Nanobody design against a Flavobacterium UPF0158 family protein

The target is a UPF0158 family protein from an unclassified Flavobacterium, possibly a single domain of it.

Target sequence: MKPLEKAKIKEIAEQFDCGFKCFWNLKNNELIFIPDEDNGFSDMEFWQDEIDELENNFDEFVEIEKPTSTDSFKMMEEFVASDIPNKAFKIELSLSLTLKKSFRNFKYLIDNSSIRDLWFAFKSEQLQKWVETEIELIIQQKN

Starting nanobody (VHH) sequence: QVQLQESGGGLVQPGGSLRLSCAASGTIYSIPMMGWYRQAPGKERELVASITFGGHTKYAESVEGRFTISRDNVKNTLYLQMNSLKPEDTAMYYCRDLRGDSWGQGTQVTVSS

The two are predicted to dock like this:
Amino acid sequence: MKPLEKAKIKEIAEQFDCGFKCFWNLKNNELIFIPDEDNGFSDMEFWQDEIDELENNFDEFVEIEKPTSTDSFKMMEEFVASDIPNKAFKIELSLSLTLKKSFRNFKYLIDNSSIRDLWFAFKSEQLQKWVETEIELIIQQKN
Amino acid sequence: QVQLQESGGGLVQPGGSLRLSCAASGTIYSIPMMGWYRQAPGKERELVASITFGGHTKYAESVEGRFTISRDNVKNTLYLQMNSLKPEDTAMYYCRDLRGDSWGQGTQVTVSS
């Protein structure tokens, strides 16, 4: 099995963060990204060439699974448990995770805060580790 | 939710350039995918360029190589640089969150000799 390069793992993680599905061609290591229809995207025809390539070569591709909502929530919990500057804001973030609409509330607080870049760096690292784990699982299943 | 206002359209000759801007009423940092649509007279709106939060872009074949989409998450602004403009590019241009439901007023681009 040829390993995917580190730059490709980072690309997959970024695309997962944007709501794409990822398909991996096991013969040549190429990647196809298609927006996940379940995430409310319209205009899927804009990606029709990617859809056609996947369909025409179905047996060569495997899907690299993206994190679920539960997995994404765990990433938010782990961030809040980390060493966040500003003790009062950390408490506010922690409370947002215990309430209804936790994803929306967390996002609002982060987007309007001075720690936004810290969260995005943390999330990127977690998503890259997720991708590495999913790739390892795929390789193990093929062996 | 976030309101978007397009600007920068105008009348240009074939081969000319324009830069469209899209100002947001709030942060676009958390919007996963944004894009520029256009609607020519008598035609349906079409997506011509998209950009992800991480900066990955895709273009319709008709504009690839001539148009460049970019986003500035600090200034909360989306841009479309349009070069080598053709009469076929004449349309009302709209910026949009690709998951959004609402449309702004747009900005008119007219390419005429």
């Amino acid at each position: 099995m040829k390993p995917l390069e580190k730059a490709k793992i980072k690309e997959i993680a970024e695309q997962f963060d944007c709501g794409f599905k990822c398909f991996w061609n096991l013969k040549n290591n190429e990647l196809i990204f298609i927006p996940d229809e379940d995430n409310g995207f319209s205009d899927m025809e804009f990606w029709q060439d990617e859809i056609d390539e996947l369909e025409n070569n179905f047996d060569e591709f495997v899907e690299i699974e993206k994190p679920t909502s539960t997995d994404s929530f765990k990433m938010m919990e782990e961030f809040v448990a980390s060493d966040i500057p500003n003790k009062a804001f950390k408490i506010e973030l922690s409370l947002s995770l215990t309430l209804k609409k936790s994803f929306r509330n967390f996002k609002y607080l982060i987007d309007n805060s001075s720690i936004r870049d810290l969260w995005f760096a943390f999330k990127s690292e977690q998503l890259q580790k997720w991708v590495e784990t999913e790739i390892e699982l795929i390789i193990q299943q093929k062996n | 939710q976030v309101q978007l206002q397009e600007s920068g359209g105008g009348l240009v000759q074939p081969g000319g350039s324009l830069r469209l801007s899209c100002a947001a009423s709030g942060t676009i940092y958390s919007i996963p995918m944004m894009g520029w649509y256009r609607q020519a007279p008598g035609k349906e709106r079409e997506l011509v360029a998209s950009i992800t939060f991480g900066g990955h872009t895709k273009y319709a074949e008709s504009v690839e190589g001539r148009f460049t989409i970019s986003r500035d998450n600090v200034k909360n602004t989306l841009y479309l640089q349009m070069n080598s403009l053709k009469p076929e590019d004449t349309a009302m241009y709209y910026c949009r969150d690709l998951r959004g439901d609402s449309w702004g007023q747009g900005t008119q681009v007219t390419v005429s000799s």

The site on the target combines an acidic helix running through Glu14, Asp17 and Cys18, the aromatic residues Phe20, Phe41, Phe46 and Trp47, and a helical region around Asp111 and Arg116. Numbering is sequential along each chain and follows no antibody scheme. Every structure and binding outcome here is computed, and none is measured.

The starting binder places CDR2 along the acidic helix, while Met33, Leu47, Lys58 and CDR3 meet the target's aromatic residues. Each variant is made from, and compared with, the baseline, the best design so far.

1. Mutating tyrosine 29 to alanine, proline 32 to lysine and histidine 56 to phenylalanine is predicted to improve binding. Lys32 keeps proline's contact with target Cys18 and adds a salt bridge to Asp17, a plausible benefit beside an acidic helix. Phe56 trades a hydrogen bond to target Glu14 for packing against Glu11 and Glu14. Ala29 only grazes target Arg116 and Phe120, and binder Ser30 loses its hydrogen bonds. All three mutations enter the baseline.

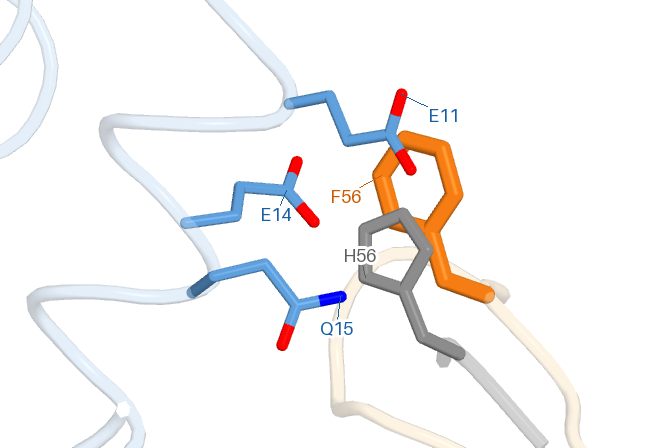
Histidine 56 to phenylalanine near target Glu11, Glu14 and Gln15, with the old side chain gray, the new one orange and target residues blue. Throughout, dashed lines are the polar contacts of just the one model drawn; the text follows the consensus of the predictions, so the two can differ.

2. With serine 50 to phenylalanine, lysine 58 to tyrosine and leucine 98 to arginine, the variant ranks far worse. No reliable pose emerges. Tyrosine cannot keep Lys58's salt bridge to target Glu50, and a ring at binder position 50 may crowd target Phe46 and Trp47.

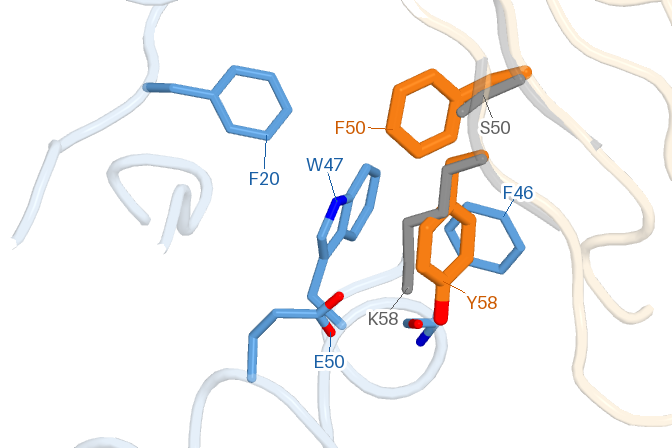
Lysine 58 to tyrosine and serine 50 to phenylalanine, overlaid on the baseline pose near target Phe46, Trp47 and Glu50.

3. Changing alanine 29 to tyrosine, methionine 33 to leucine and arginine 99 to tyrosine leaves predicted binding about the same. Tyr29 regains target Arg116 and Phe120, while Leu33 keeps Phe20 but loses Cys18 and Phe41. Tyr99, like arginine, hydrogen-bonds to the target's Cys18 backbone and rests on Phe41. Gains and losses may cancel, and the baseline stays.

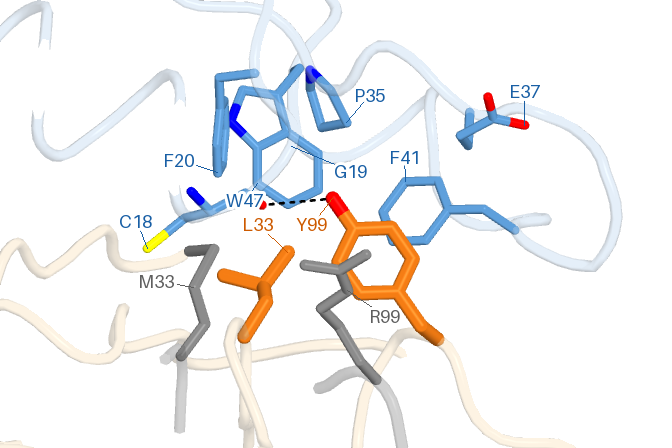
Arginine 99 to tyrosine and methionine 33 to leucine near target Cys18, Phe20 and Phe41.

4. Reverting phenylalanine 56 to histidine ranks about the same and is not kept. Packing against target Glu11 and Glu14 fades to light contact with Glu11 and Gln15, so Phe56 probably does not explain the first variant's gain.

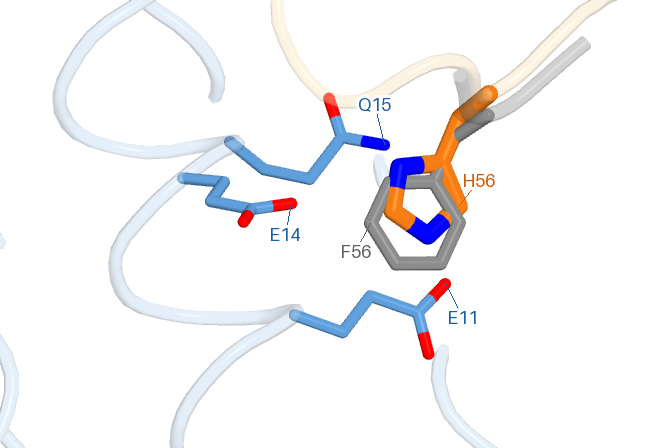
Phenylalanine 56 to histidine beside target Glu11, Glu14 and Gln15.

5. Tyrosine 59 to leucine makes no clear difference to predicted binding. Either side chain only brushes target Phe46, suggesting a peripheral position. Tyr59 stays.

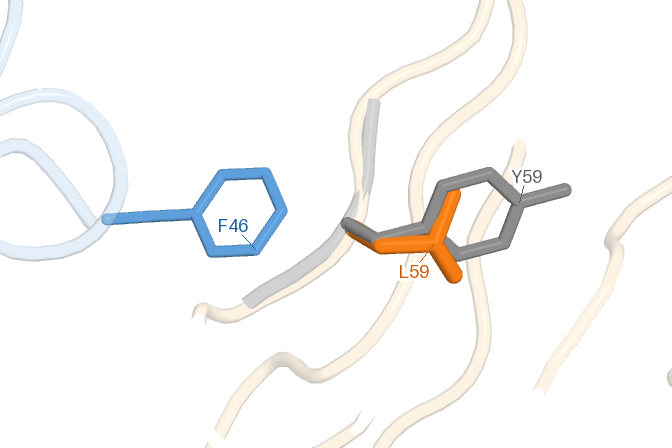
Tyrosine 59 to leucine beside target Phe46.

6. Combining alanine 29 to tyrosine, lysine 32 to proline and methionine 33 to phenylalanine gives a poorer predicted binder. Tyr29 meets target Asp111 and Phe33 adds Trp47, but Pro32 forfeits the Asp17 salt bridge and most contact with Cys18. Binder Phe53 also leaves target Glu14 and Asp17. Losses along the acidic helix appear to outweigh the new packing.

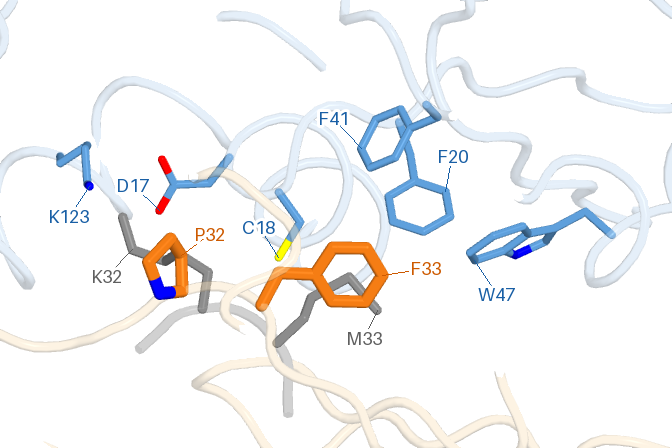
Methionine 33 to phenylalanine and lysine 32 to proline near target Asp17, Cys18 and Trp47.

7. Alanine 29 to arginine, serine 50 to arginine and phenylalanine 53 to isoleucine are predicted to destabilize the complex greatly. The binder's placement is uncertain. Arg50 could force a charge against target Phe46 and Trp47, and Ile53 removes a ring that covers target Glu14, Asp17 and Cys18.

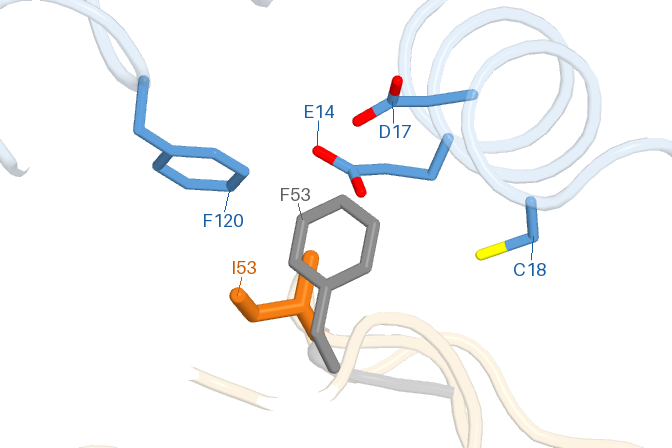
Phenylalanine 53 to isoleucine near target Glu14, Asp17 and Cys18.

8. The variant carrying serine 30 to glycine, lysine 32 to serine and phenylalanine 56 to histidine ranks far worse. Short, neutral Ser32 loses target Asp17 and Cys18, as does the binder's Phe53, and Gly30 scarcely reaches target Phe120. Since His56 alone is tolerated, the CDR1 mutations are the likelier cause.

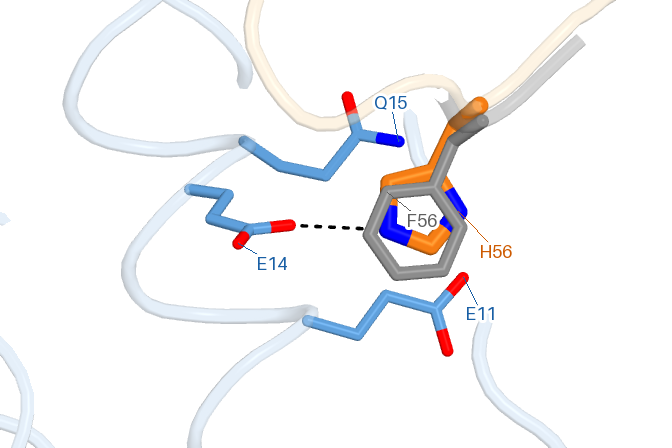
Phenylalanine 56 to histidine near target Glu11, Glu14 and Gln15.

9. Mutating alanine 29 to glutamine, lysine 32 to arginine and phenylalanine 53 to threonine is predicted to impair binding. Gln29 hydrogen-bonds to target Arg116. Arg32 keeps the salt bridge but lies near the target's positive Lys123, and small Thr53 gives up most packing on the acidic helix. Repulsion, lost coverage or both may be responsible.

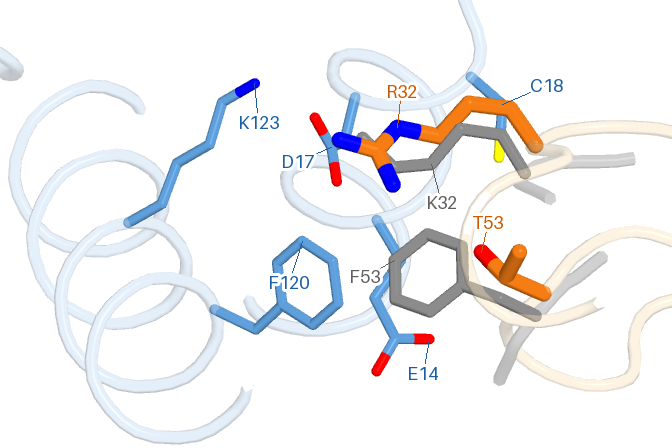
Lysine 32 to arginine and phenylalanine 53 to threonine near target Asp17, Cys18 and Lys123.

10. Together, serine 30 to leucine, phenylalanine 53 to glutamate and phenylalanine 56 to histidine rank worse. Leu30 lies against target Asp111 and Arg116, and His56 hydrogen-bonds to Glu14, but Glu53 finds no lasting partner. Its carboxylate probably makes a poor substitute for a ring beside target Glu14 and Asp17.

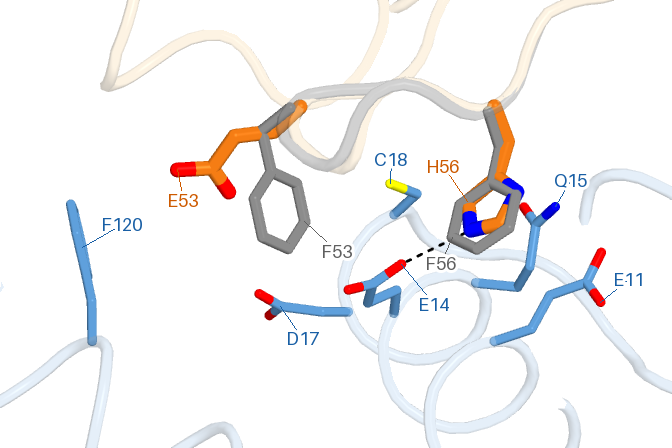
Phenylalanine 56 to histidine and phenylalanine 53 to glutamate near target Glu11, Glu14 and Asp17.

11. Serine 50 to glutamate, threonine 52 to arginine and phenylalanine 56 to leucine yield a far poorer predicted binder. There is no dependable pose to explain it. A long arginine may not fit where Thr52 meets target Cys18, and binder position 50 again brings a charge toward aromatic rings.

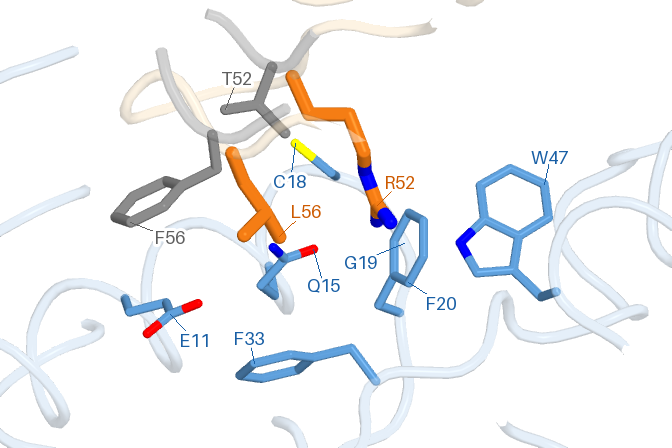
Phenylalanine 56 to leucine and threonine 52 to arginine, overlaid on the baseline pose near target Glu11, Cys18 and Phe20.

12. Methionine 33 to phenylalanine, phenylalanine 53 to leucine and glycine 54 to tyrosine are predicted to stabilize the complex. Phe33 leaves target Cys18 but adds Pro35 and Trp47 to Phe20 and Phe41, surroundings that suit a nonpolar ring. Leu53 largely withdraws, while Tyr54 takes over the packing on target Glu14, Asp17 and Cys18 and hydrogen-bonds to Asp17. This handover may explain why losing Phe53 is tolerated here. All three mutations join the baseline.

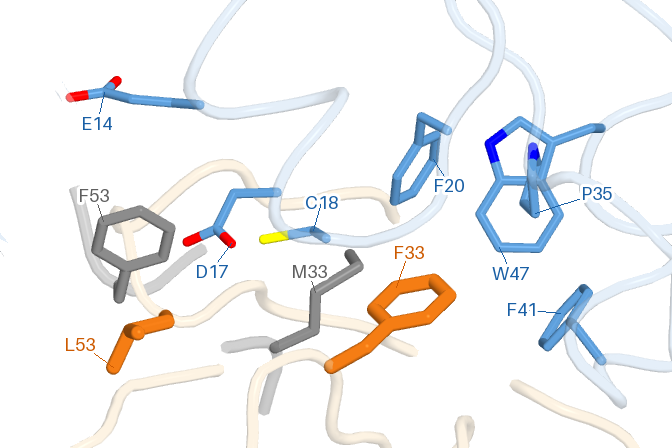
Methionine 33 to phenylalanine and phenylalanine 53 to leucine near target Cys18, Phe20, Pro35 and Trp47.

13. Tyrosine 54 to asparagine ranks far worse. Asn54 contacts and hydrogen-bonds to target Glu14 but no longer reaches Asp17 or Cys18. This single mutation shows how heavily the baseline's predicted binding depends on Tyr54.

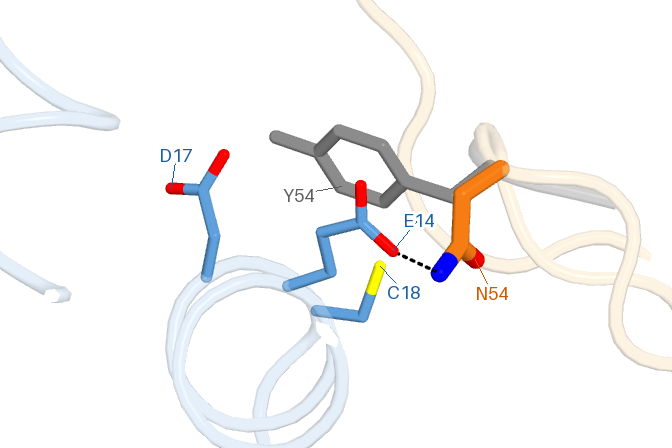
Tyrosine 54 to asparagine beside target Glu14, Asp17 and Cys18.

14. Changing tyrosine 54 to glutamine is predicted to impair binding severely. Although longer than asparagine, Gln54 also retains only target Glu14. An amide apparently cannot replace the broad ring and its hydroxyl.

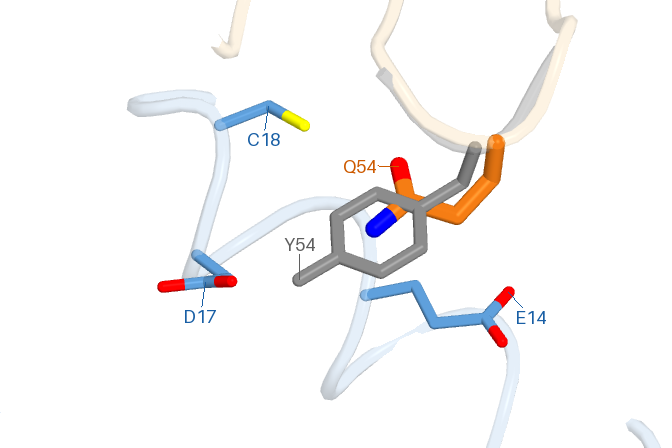
Tyrosine 54 to glutamine beside target Glu14, Asp17 and Cys18.

15. With threonine 52 to isoleucine, leucine 53 to isoleucine and arginine 99 to glycine, the variant ranks roughly level with the baseline. Ile52, branched like threonine, preserves contact with target Cys18 and Phe20, and binder position 53 remains marginal. Gly99 loses the target's Asp17 backbone and Cys18, perhaps offset by a new salt bridge from binder Arg96 to target Asp43. None is kept.

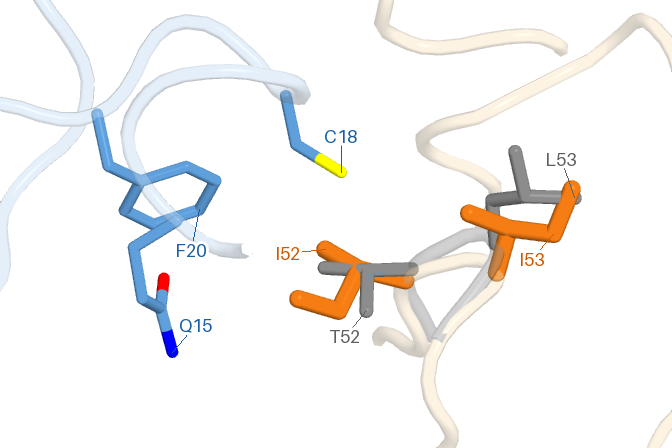
Threonine 52 to isoleucine and leucine 53 to isoleucine near target Gln15, Cys18 and Phe20.

16. Serine 30 to tyrosine, phenylalanine 33 to leucine and serine 50 to leucine leave predicted binding essentially unchanged. Tyr30 exchanges a hydrogen bond to target Lys107 for bonds to Asp111 and Arg116. Leu50 settles against target Phe46 and Trp47, so added bulk is not always harmful there. Leu33 loses target Pro35 and Trp47, possibly cancelling these gains. The baseline stands.

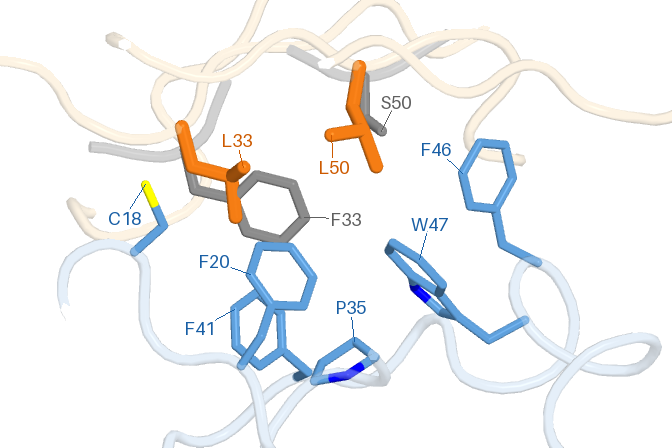
Phenylalanine 33 to leucine and serine 50 to leucine near target Phe20, Phe41, Phe46 and Trp47.

17. Combining tyrosine 54 to asparagine, phenylalanine 56 to histidine and leucine 98 to tryptophan gives a far poorer predicted binder. The complex cannot be modelled with confidence. Asn54 is very costly alone and could suffice, so the effect of replacing Leu98, which rests on target Phe41, is unresolved.

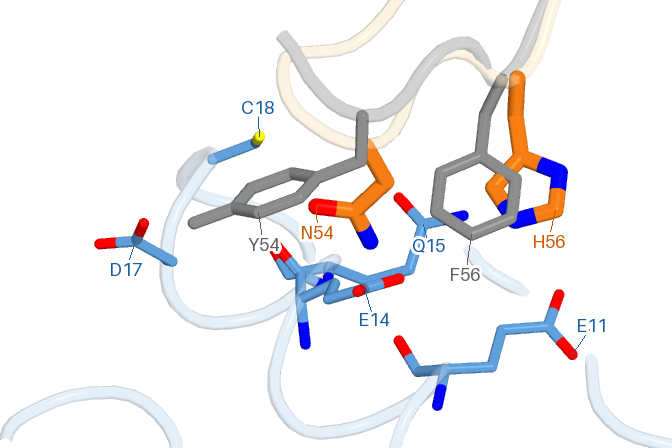
Tyrosine 54 to asparagine and phenylalanine 56 to histidine, overlaid on the baseline pose near target Glu11, Glu14 and Asp17.

18. Arginine 99 to tryptophan ranks better. Arginine contacts target Cys18 and hydrogen-bonds to the Asp17 backbone. Trp99 bonds instead to the Cys18 backbone and spreads over target Gly19, Pro35, Asn39 and Phe41. The indole pairs a hydrogen-bond donor with a wide face, and that coverage may explain a gain absent from the Tyr99 and Gly99 variants, though both carry other mutations. Trp99 is kept.

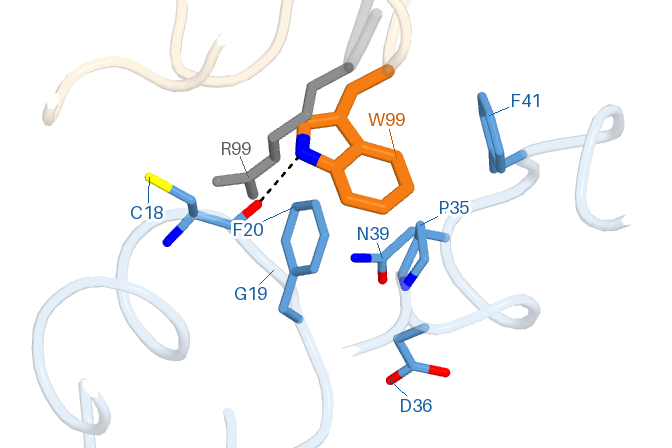
Arginine 99 to tryptophan among target Cys18, Gly19, Pro35, Asn39 and Phe41.

Variant 18 is the best design overall. It carries Ala29, Lys32, Phe33, Leu53, Tyr54, Phe56 and Trp99, ranks far better than the start, and has a confidently predicted interface.

Final sequence: QVQLQESGGGLVQPGGSLRLSCAASGTIASIKFMGWYRQAPGKERELVASITLYGFTKYAESVEGRFTISRDNVKNTLYLQMNSLKPEDTAMYYCRDLWGDSWGQGTQVTVSS

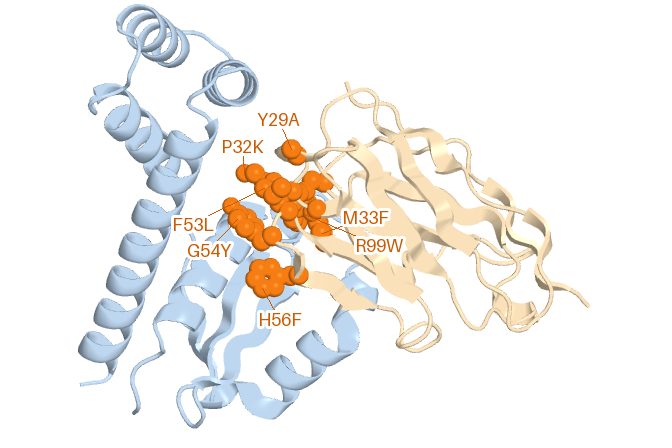
The final complex, with the target pale blue, the binder pale orange and side chains that differ from the start as orange spheres.

The predictions favor a binder that covers both the target's acidic helix and its aromatic patch. The clearest evidence supports rings that also hydrogen-bond: Tyr54 across target Glu14, Asp17 and Cys18, and Trp99 between target Cys18 and Phe41. Combined mutations suggest lysine at 32 for target Asp17 and a hydrophobic side chain at 33 for target Phe20. Binder Tyr37, Leu47 and Lys58 retain contacts with target Asp43, Phe46 and Glu50 respectively, though none is tested alone, while binder positions 29, 56 and 59 appear tolerant. The predictions disfavor amides at 54 and, less certainly, short neutral residues at 32, charged or aromatic residues at 50, and a negative charge at 53.